Side-chain swaps in a minibinder against a DUF559 domain-containing protein

Target, a DUF559 domain-containing protein from Gracilibacillus ureilyticus: MIRNEMEMRNWPYQQQYRFEDCRDRYTLPFDFAVMDNGEVKFLIEFDGQMHYHPIEFYGGEDAYKDRVKKDQMKDVYCKINDLPFLRIPYYKQKEIPHLLDLFFYKRKST

Starting minibinder, 75 residues: MTLVERYISAYKEPPSPETKKEREELLREIAKEYGISPKLYKKLIRLIDEAAEEGKDIVEVVIIIFKLIKQRKNQ

Predicted complex (target, then binder):
């Protein structure tokens, strides 16, 4: 979905992108990093339903709290380092093409 | 007790003009100790304010902030 949209636009990207200094116990992967001249232009995360509610299949309350903590760590990391970060909730899946274009071209003009 | 631990403890106390002043003074001292630029200092204040407005656990947010700053400095 997101990958196909970036390929259609010929955006260089990497999947499961990690920074050495963005870690809980281990480095935290971002779903995608859009690249420009070997540097991260912006990051993209797609959040499934388990990021918004405890779900027994995905480990219940404890796993949910851990995901929220890691989500928060990624958010803070990006703000501290001036890394543009687009987090797309599962319920906005149909808006992905628009959100990607808005985010990509907004960064270029500002 | 480190400055960061004292800062976190100040958020566990009931809010008052005294605790607010203590938190501000401690954050300034922490900025000096960690070599935090004025630009980053303003970001940290904004991050903490935004977390409070969103009803997040401020203690957890502060712990995350300084964990990340410490990891950044070690690079």
């Amino acid at each position: 979905m997101i990958r196909n949209e970036m390929e259609m636009r010929n955006w260089p990207y990497q999947q499961q992108y990690r920074f050495e200094d963005c870690r809980d116990r281990y480095t935290l992967p971002f779903d995608f990093a859009v690249m420009d001249n070997g540097e991260v232009k912006f990051l993209i995360e797609f959040d499934g339903q388990m990021h918004y509610h405890p779900i027994e299949f995905y480990g219940g309350e404890d796993a949910y709290k851990d995901r929220v903590k890691k989500d928060q760590m990624k958010d803070v990391y990006c703000k501290i380092n001036d890394l543009p970060f687009l987090r797309i909730p599962y319920y906005k899946q149909k808006e992905i093409p628009h959100l990607l274009d808005l985010f990509f071209y907004k960064r270029k003009s500002t | 007790m480190t400055l960061v631990e004292r800062y976190i403890s100040a958020y566990k106390e009931p809010p008052s003009p005294e605790t607010k002043k203590e938190r501000e003074e401690l954050l300034r001292e922490i900025a000096k100790e960690y070599g935090i630029s004025p630009k980053l200092y303003k970001k940290l204040i904004r991050l903490i304010d935004e977390a409070a407005e969103e009803g997040k656990d401020i203690v957890e947010v502060v712990i995350i902030i300084f964990k990340l700053i410490k990891q950044r400095k070690n690079q």

The site comprised a helical stretch of the target, from Lys69 to Asn81, and loop residues Glu20 to Asp24 and Asp82. Target Met73, Val76, Tyr77 and Ile80 formed a hydrophobic patch bordered by charged groups, which the binder engaged through helices 3 and 4. All structures and outcomes described here are model predictions, untested by experiment. Each design was made from the running best, initially the starting sequence.

The first design combined Leu68→Phe, Ile69→Met and Arg72→Ala in helix 4, and predicted binding was greatly reduced. Leu68 had rested against target Met73, Val76 and Tyr77, whereas the other two residues only grazed the target. No reliable binding pose emerged. A rigid ring may have fitted the patch poorly, although the swaps could not be judged separately.

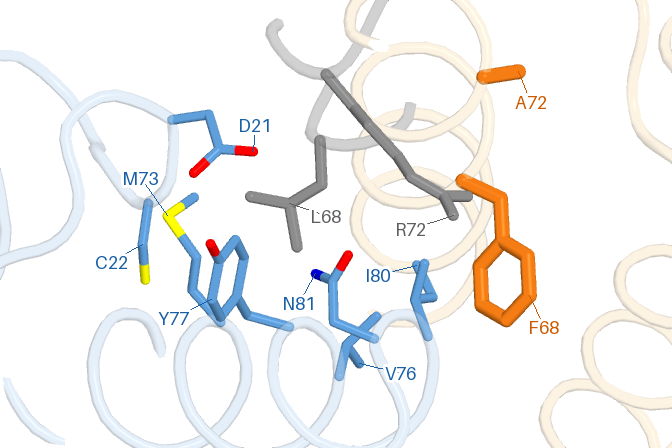
Leu68→Phe and Arg72→Ala laid onto the earlier pose near target Met73, Val76, Tyr77 and Ile80, with old side chains gray, new ones orange and target residues blue. Each close-up shows one of several predicted models, with close polar atoms joined by dashes; a bond that most other predictions lack is treated as absent in the text.

Lys43→Glu and Leu44→Phe in helix 3, with Gln75→Arg at the binder's tail, gave a large predicted loss. Lys43 had formed a salt bridge with target Asp82 and a hydrogen bond to the Ile80 backbone. Glutamate made neither, and its negative charge probably suited that neighbourhood poorly. Phe44 preserved contact with target Ile80, but Arg75 lost the tail's contact with target Asp21.

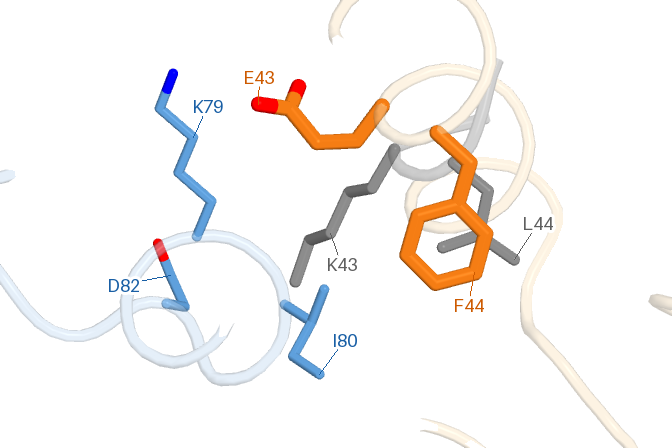
Lys43→Glu and Leu44→Phe beside target Lys79, Ile80 and Asp82.

Together, Leu44→Trp, Ile65→Met and Gln71→Asn were predicted to be harmless but offered no gain, and were not retained. In helix 4, the shorter Asn71 hydrogen-bonded to the target backbone at both Asp21 and Arg23, where glutamine had bonded only to Arg23. Position 65 remained peripheral. Trp44 lost steady contact with target Ile80, and binder Lys67 lost its hydrogen bond to target Asp24, so gains and losses may have cancelled.

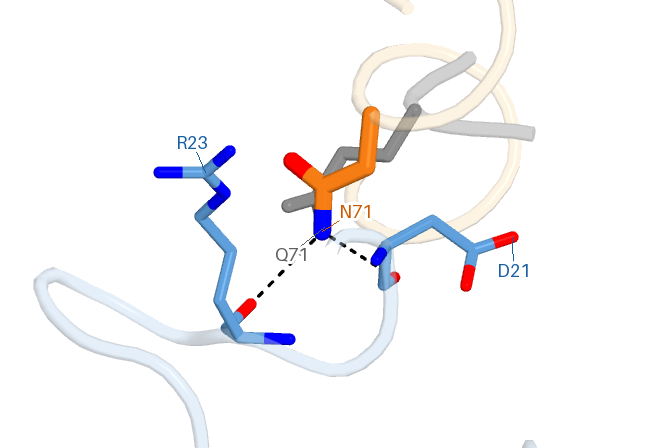
Gln71→Asn beside target Asp21 and Arg23.

With Leu47→Gln, Ile64→Gln and Leu68→Val, the modelled interaction became much weaker. Leu47 in helix 3 had lain against target Lys79, and Ile64 in helix 4 against target Gln72, Met73 and Val76. The variant could not be placed with confidence. Adding two polar amides while shortening residue 68 plausibly removed too much hydrophobic surface.

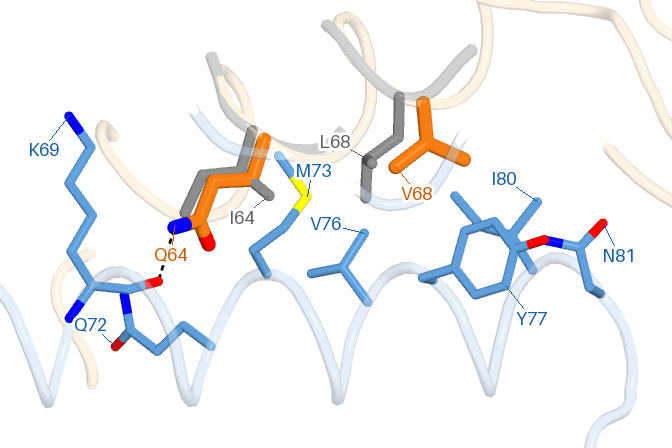
Leu68→Val and Ile64→Gln near target Gln72, Met73, Val76 and Tyr77.

Lys43→Gln, Lys56→Leu and Gln75→Asn reduced predicted binding. Gln43 hydrogen-bonded to target Asp82, but the salt bridge and the bond to the Ile80 backbone were gone, suggesting that a neutral amide only partly replaced lysine. The swaps at binder loop positions 56 and 75 left their contacts much as before, while binder Ile64 lost its packing against target Gln72.

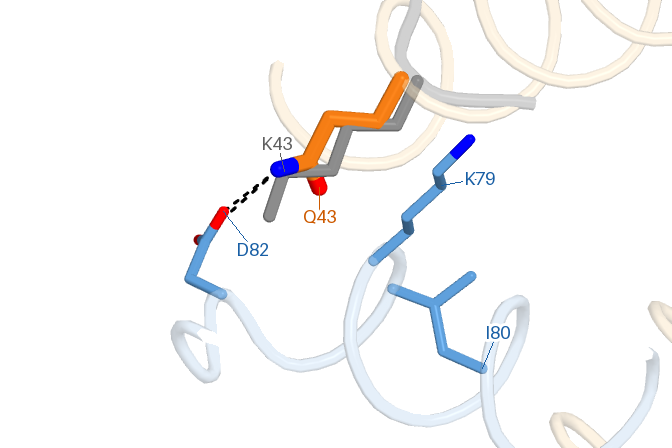
Lys43→Gln beside target Lys79, Ile80 and Asp82.

The combination of Leu40→Trp, Lys56→Asn and Arg72→Lys was predicted to be very harmful. Trp40 in helix 3 met target Ile80 as leucine had, Asn56 stayed marginal, and Lys72 gained a hydrogen bond to target Asn81. Binder Gln71 lost contact with target Asp21, but these modest changes did not explain so large a decline.

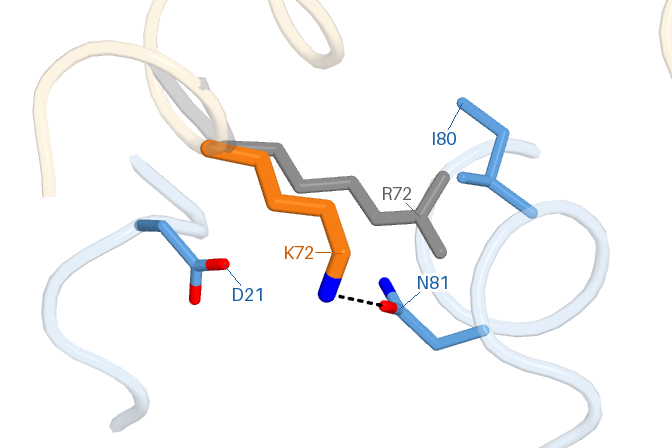
Arg72→Lys near target Asp21, Ile80 and Asn81.

A design carrying Leu47→Arg, Leu68→Phe and Gln71→Leu showed a large predicted loss and had no dependable pose. Phenylalanine again replaced the leucine on the hydrophobic patch. In addition, Arg47 may have been repelled by target Lys79, and the Leu71 side chain could not hydrogen-bond to the target's Arg23 backbone.

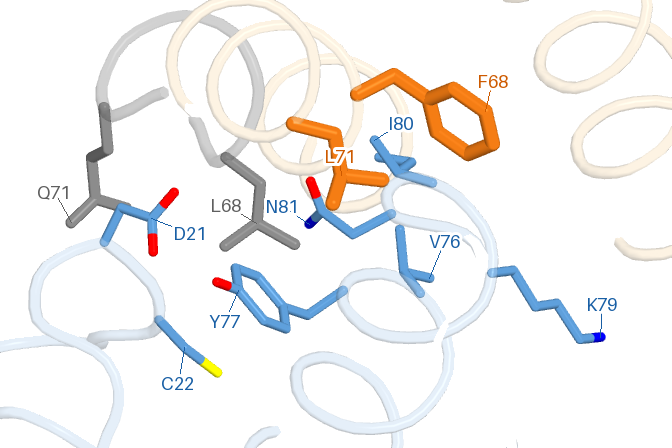
Leu68→Phe and Gln71→Leu laid onto the earlier pose near target Asp21, Val76, Tyr77 and Ile80.

After Lys56→Ile, Leu68→Glu and Gln71→Tyr, predicted binding fell sharply. The binder's placement was uncertain, so no new contacts could be assigned. Burying a carboxylate against target Met73, Val76 and Tyr77 would probably be costly, and tyrosine may have been too bulky for glutamine's place beside the target loop.

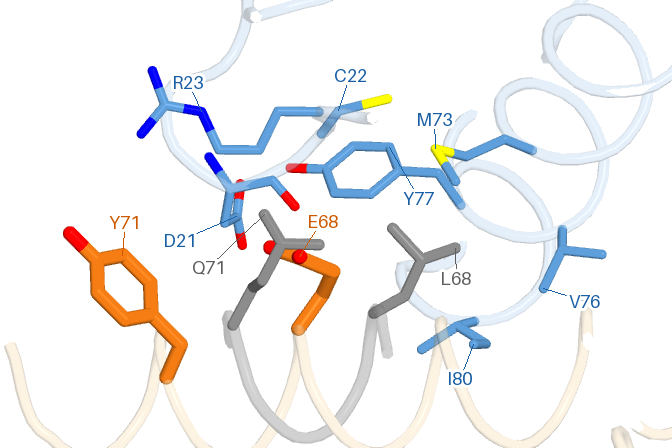
Leu68→Glu and Gln71→Tyr laid onto the earlier pose near target Asp21, Arg23, Met73 and Tyr77.

Lys39→Arg, Leu44→Lys and Leu47→Ile, all in helix 3, made the modelled interaction far weaker. Arg39 maintained the salt bridge to target Asp82, and Ile47 reached target Ile80 as well as Lys79. Lys44 lost contact with Ile80, and binder Gln71 with target Asp21. Since Trp44 had lost the same contact without net harm, the added charge beside a hydrophobic surface was a likelier cause than the missing contact alone.

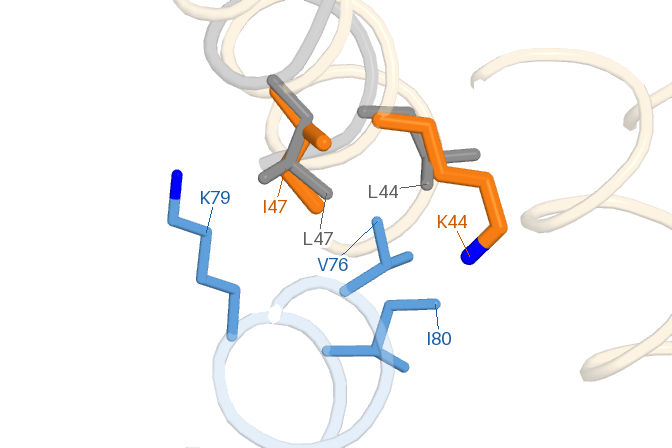
Leu47→Ile and Leu44→Lys beside target Val76, Lys79 and Ile80.

Leu44→Ile, Ile64→Asn and Lys67→Gln produced a predicted loss. Asn64 hydrogen-bonded to target Gln72 and still met Met73, but no longer covered Val76, while Ile44 had no stable contact. In helix 4, Gln67 bonded to the target backbone at Arg23 and Asp24 but lacked lysine's salt bridge to Asp24. The new hydrogen bonds apparently did not repay the lost interactions.

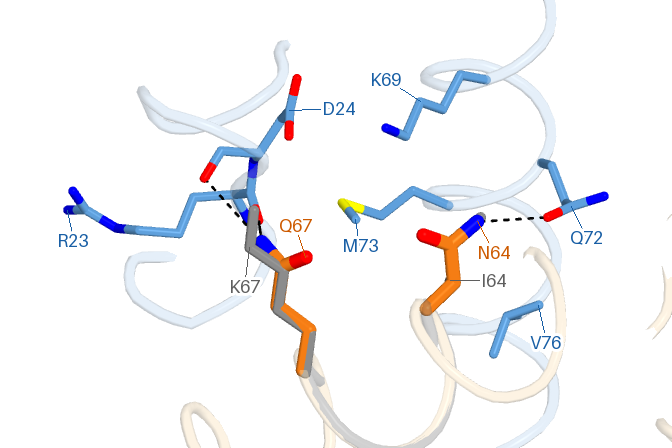
Lys67→Gln and Ile64→Asn near target Arg23, Asp24, Gln72, Met73 and Val76.

With Lys70→Glu, Gln71→Asn and Arg72→Lys in helix 4, predicted binding improved, and this design became the running best. Asn71 again bonded to the target backbone at Asp21 and Arg23, and Lys72 formed a salt bridge with Asp21, which arginine had only brushed. Position 70 had no lasting target contact before or after. Binder Lys43 gained packing against target Ile80, while binder Lys67 gave up its hydrogen bond and salt bridge to target Asp24. Asn71 and Lys72 had each appeared earlier without a gain, so their value probably depended on the accompanying swaps.

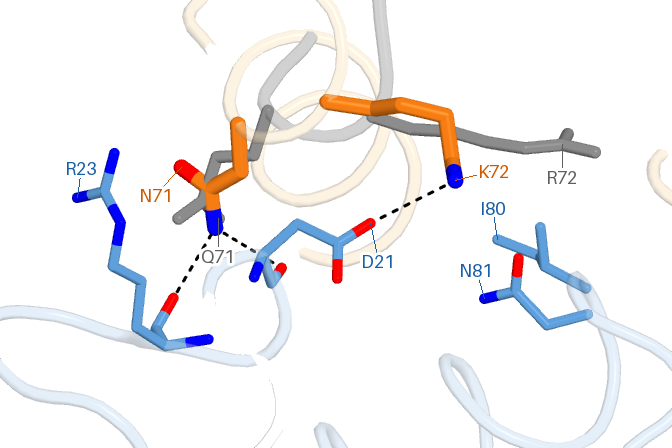
Gln71→Asn and Arg72→Lys near target Asp21, Arg23, Ile80 and Asn81.

On this new background, Glu50→Arg, Ile64→Phe and Lys72→Gln were predicted to be strongly harmful. No trustworthy pose was found. The swaps removed the charges behind the salt bridges from Glu50, in helix 3, to target Lys79 and from Lys72 to target Asp21. Phenylalanine may also have crowded the space beside target Met73 and Val76.

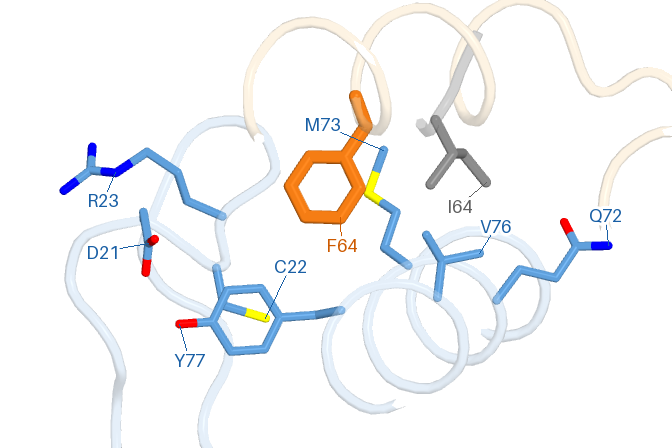
Ile64→Phe with target Gln72, Met73, Val76 and Tyr77.

Lys43→Tyr, Ile64→Tyr and Gln75→His greatly reduced predicted binding and left the arrangement of the complex uncertain. Tyr43 could not reproduce the salt bridge to target Asp82. Another poor result with an aromatic residue at binder position 64 suggested a size limit there, without isolating it.

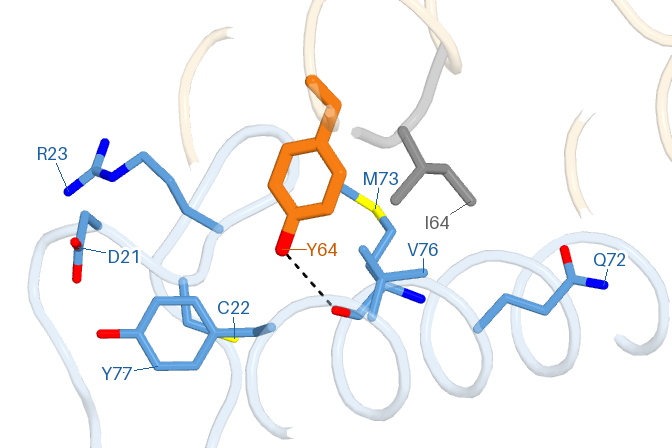
Ile64→Tyr with target Gln72, Met73, Val76 and Tyr77.

For Leu47→Trp, Lys67→Leu and Gln75→Lys, the predicted loss was large. Leu47 had contacted target Lys79 and Ile80 in the running best, but tryptophan met only Lys79. Binder Lys43 also lost its hold on Ile80, perhaps displaced by the bulky ring a helical turn away. Leu67 and Lys75 merely skimmed the target, giving up close contact with its Asp24 and Asp21, respectively.

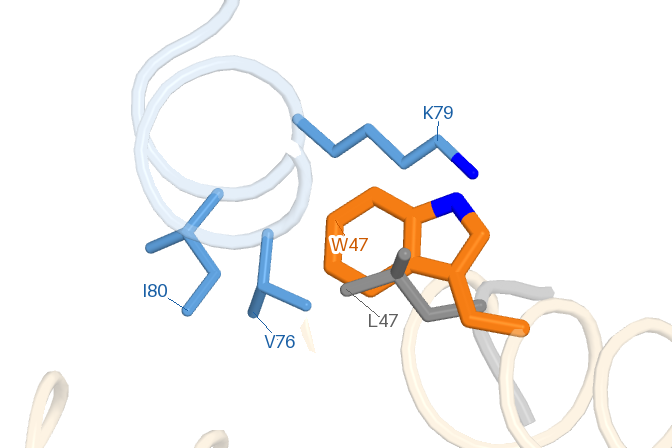
Leu47→Trp beside target Val76, Lys79 and Ile80.

Glu50→Leu, Leu68→Ala and Lys72→Gly severely weakened the modelled interaction, and no credible pose remained. Alanine was probably too short to span target Met73, Val76 and Tyr77. The other swaps removed the salt-bridge partners of target Lys79 and Asp21, and glycine may also have loosened helix 4.

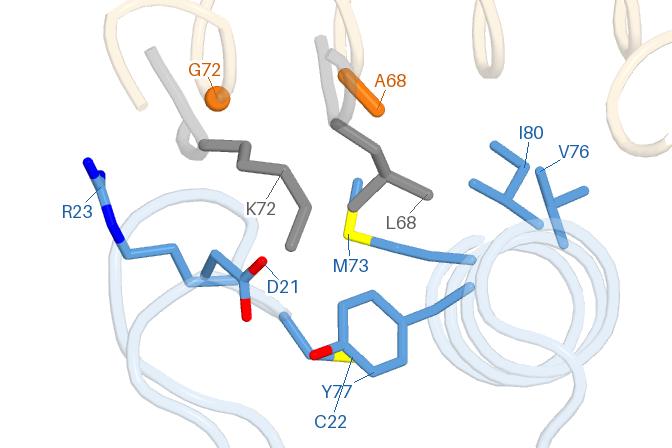
Leu68→Ala and Lys72→Gly laid onto the earlier pose near target Asp21, Met73, Val76 and Tyr77.

Leu47→Met, Ile64→Thr and Gln75→Gly were together predicted to be harmful. Met47 extended its contacts to target Val76, but the smaller Thr64 lost target Gln72, and Gly75 lost target Asp21. The salt bridge from binder Lys72 to Asp21 also disappeared, as did the contact of binder Leu44 with target Ile80. These losses seemingly outweighed gains that included a restored salt bridge from binder Lys67 to target Asp24.

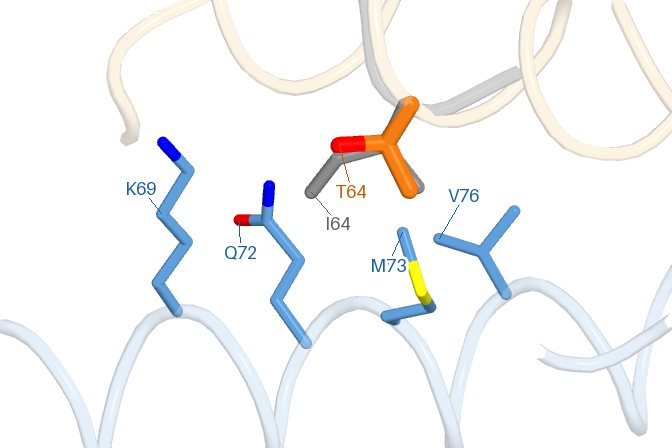
Ile64→Thr beside target Lys69, Gln72, Met73 and Val76.

Ser9→Ala, Leu47→Ile and Glu60→Leu gave a predicted gain and were retained. Ile47 added target Val76 to its contacts with Lys79 and Ile80, and binder Leu68 now reached Ile80 too. In helix 4, Glu60 had scarcely met target Gln72, whereas Leu60 lay against target Lys69, presumably along its aliphatic stem. Position 9 in helix 1 stayed outside the interface. Broader hydrophobic coverage was a plausible explanation, though no single swap could be credited, and Ile47 had earlier appeared in a much poorer design.

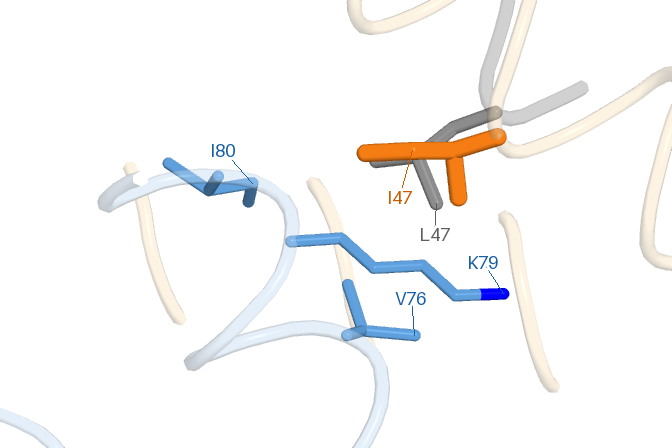
Leu47→Ile beside target Val76, Lys79 and Ile80.

This design was the best overall, with predicted binding improved over the start. It carried Ser9→Ala, Leu47→Ile, Glu60→Leu, Lys70→Glu, Gln71→Asn and Arg72→Lys.

Final minibinder: MTLVERYIAAYKEPPSPETKKEREELLREIAKEYGISPKLYKKLIRIIDEAAEEGKDIVLVVIIIFKLIENKKNQ

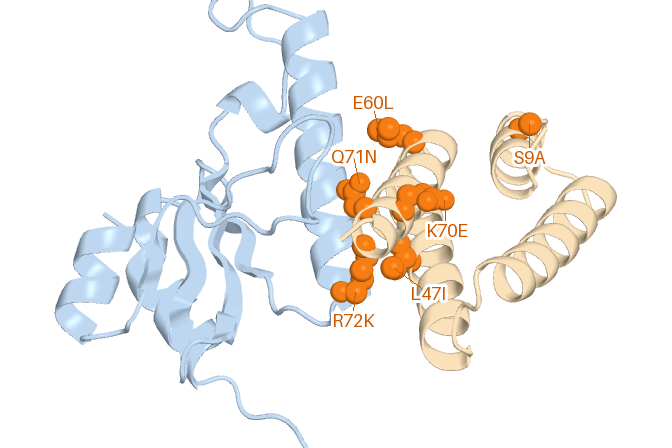
The final complex, with the target pale blue, the binder pale orange and side chains that differ from the start as orange spheres.

For this target, the predictions favored medium-sized aliphatic side chains over the hydrophobic patch: binder Ile64 and Leu68, supported by Leu44 and Ile47, with Leu60 extending the surface to target Lys69. Around that core, they favored binder Lys43, Glu50 and Lys72 opposite target Asp82, Lys79 and Asp21, respectively, and a short amide, Asn71, against the target loop's backbone. Binder Lys56 also paired with target Asp75 in the final model, although it lay near the like charge of target Lys79.

Because swaps were always combined, the cautions rest on recurring patterns. Every design that replaced binder Lys43, Glu50, Ile64 or Leu68 showed a predicted loss, and none that replaced Leu68 had a reliable pose. The predictions therefore favored keeping those charges, avoiding aromatic, polar or undersized residues at positions 64 and 68, and keeping new charges away from positions 44 and 47.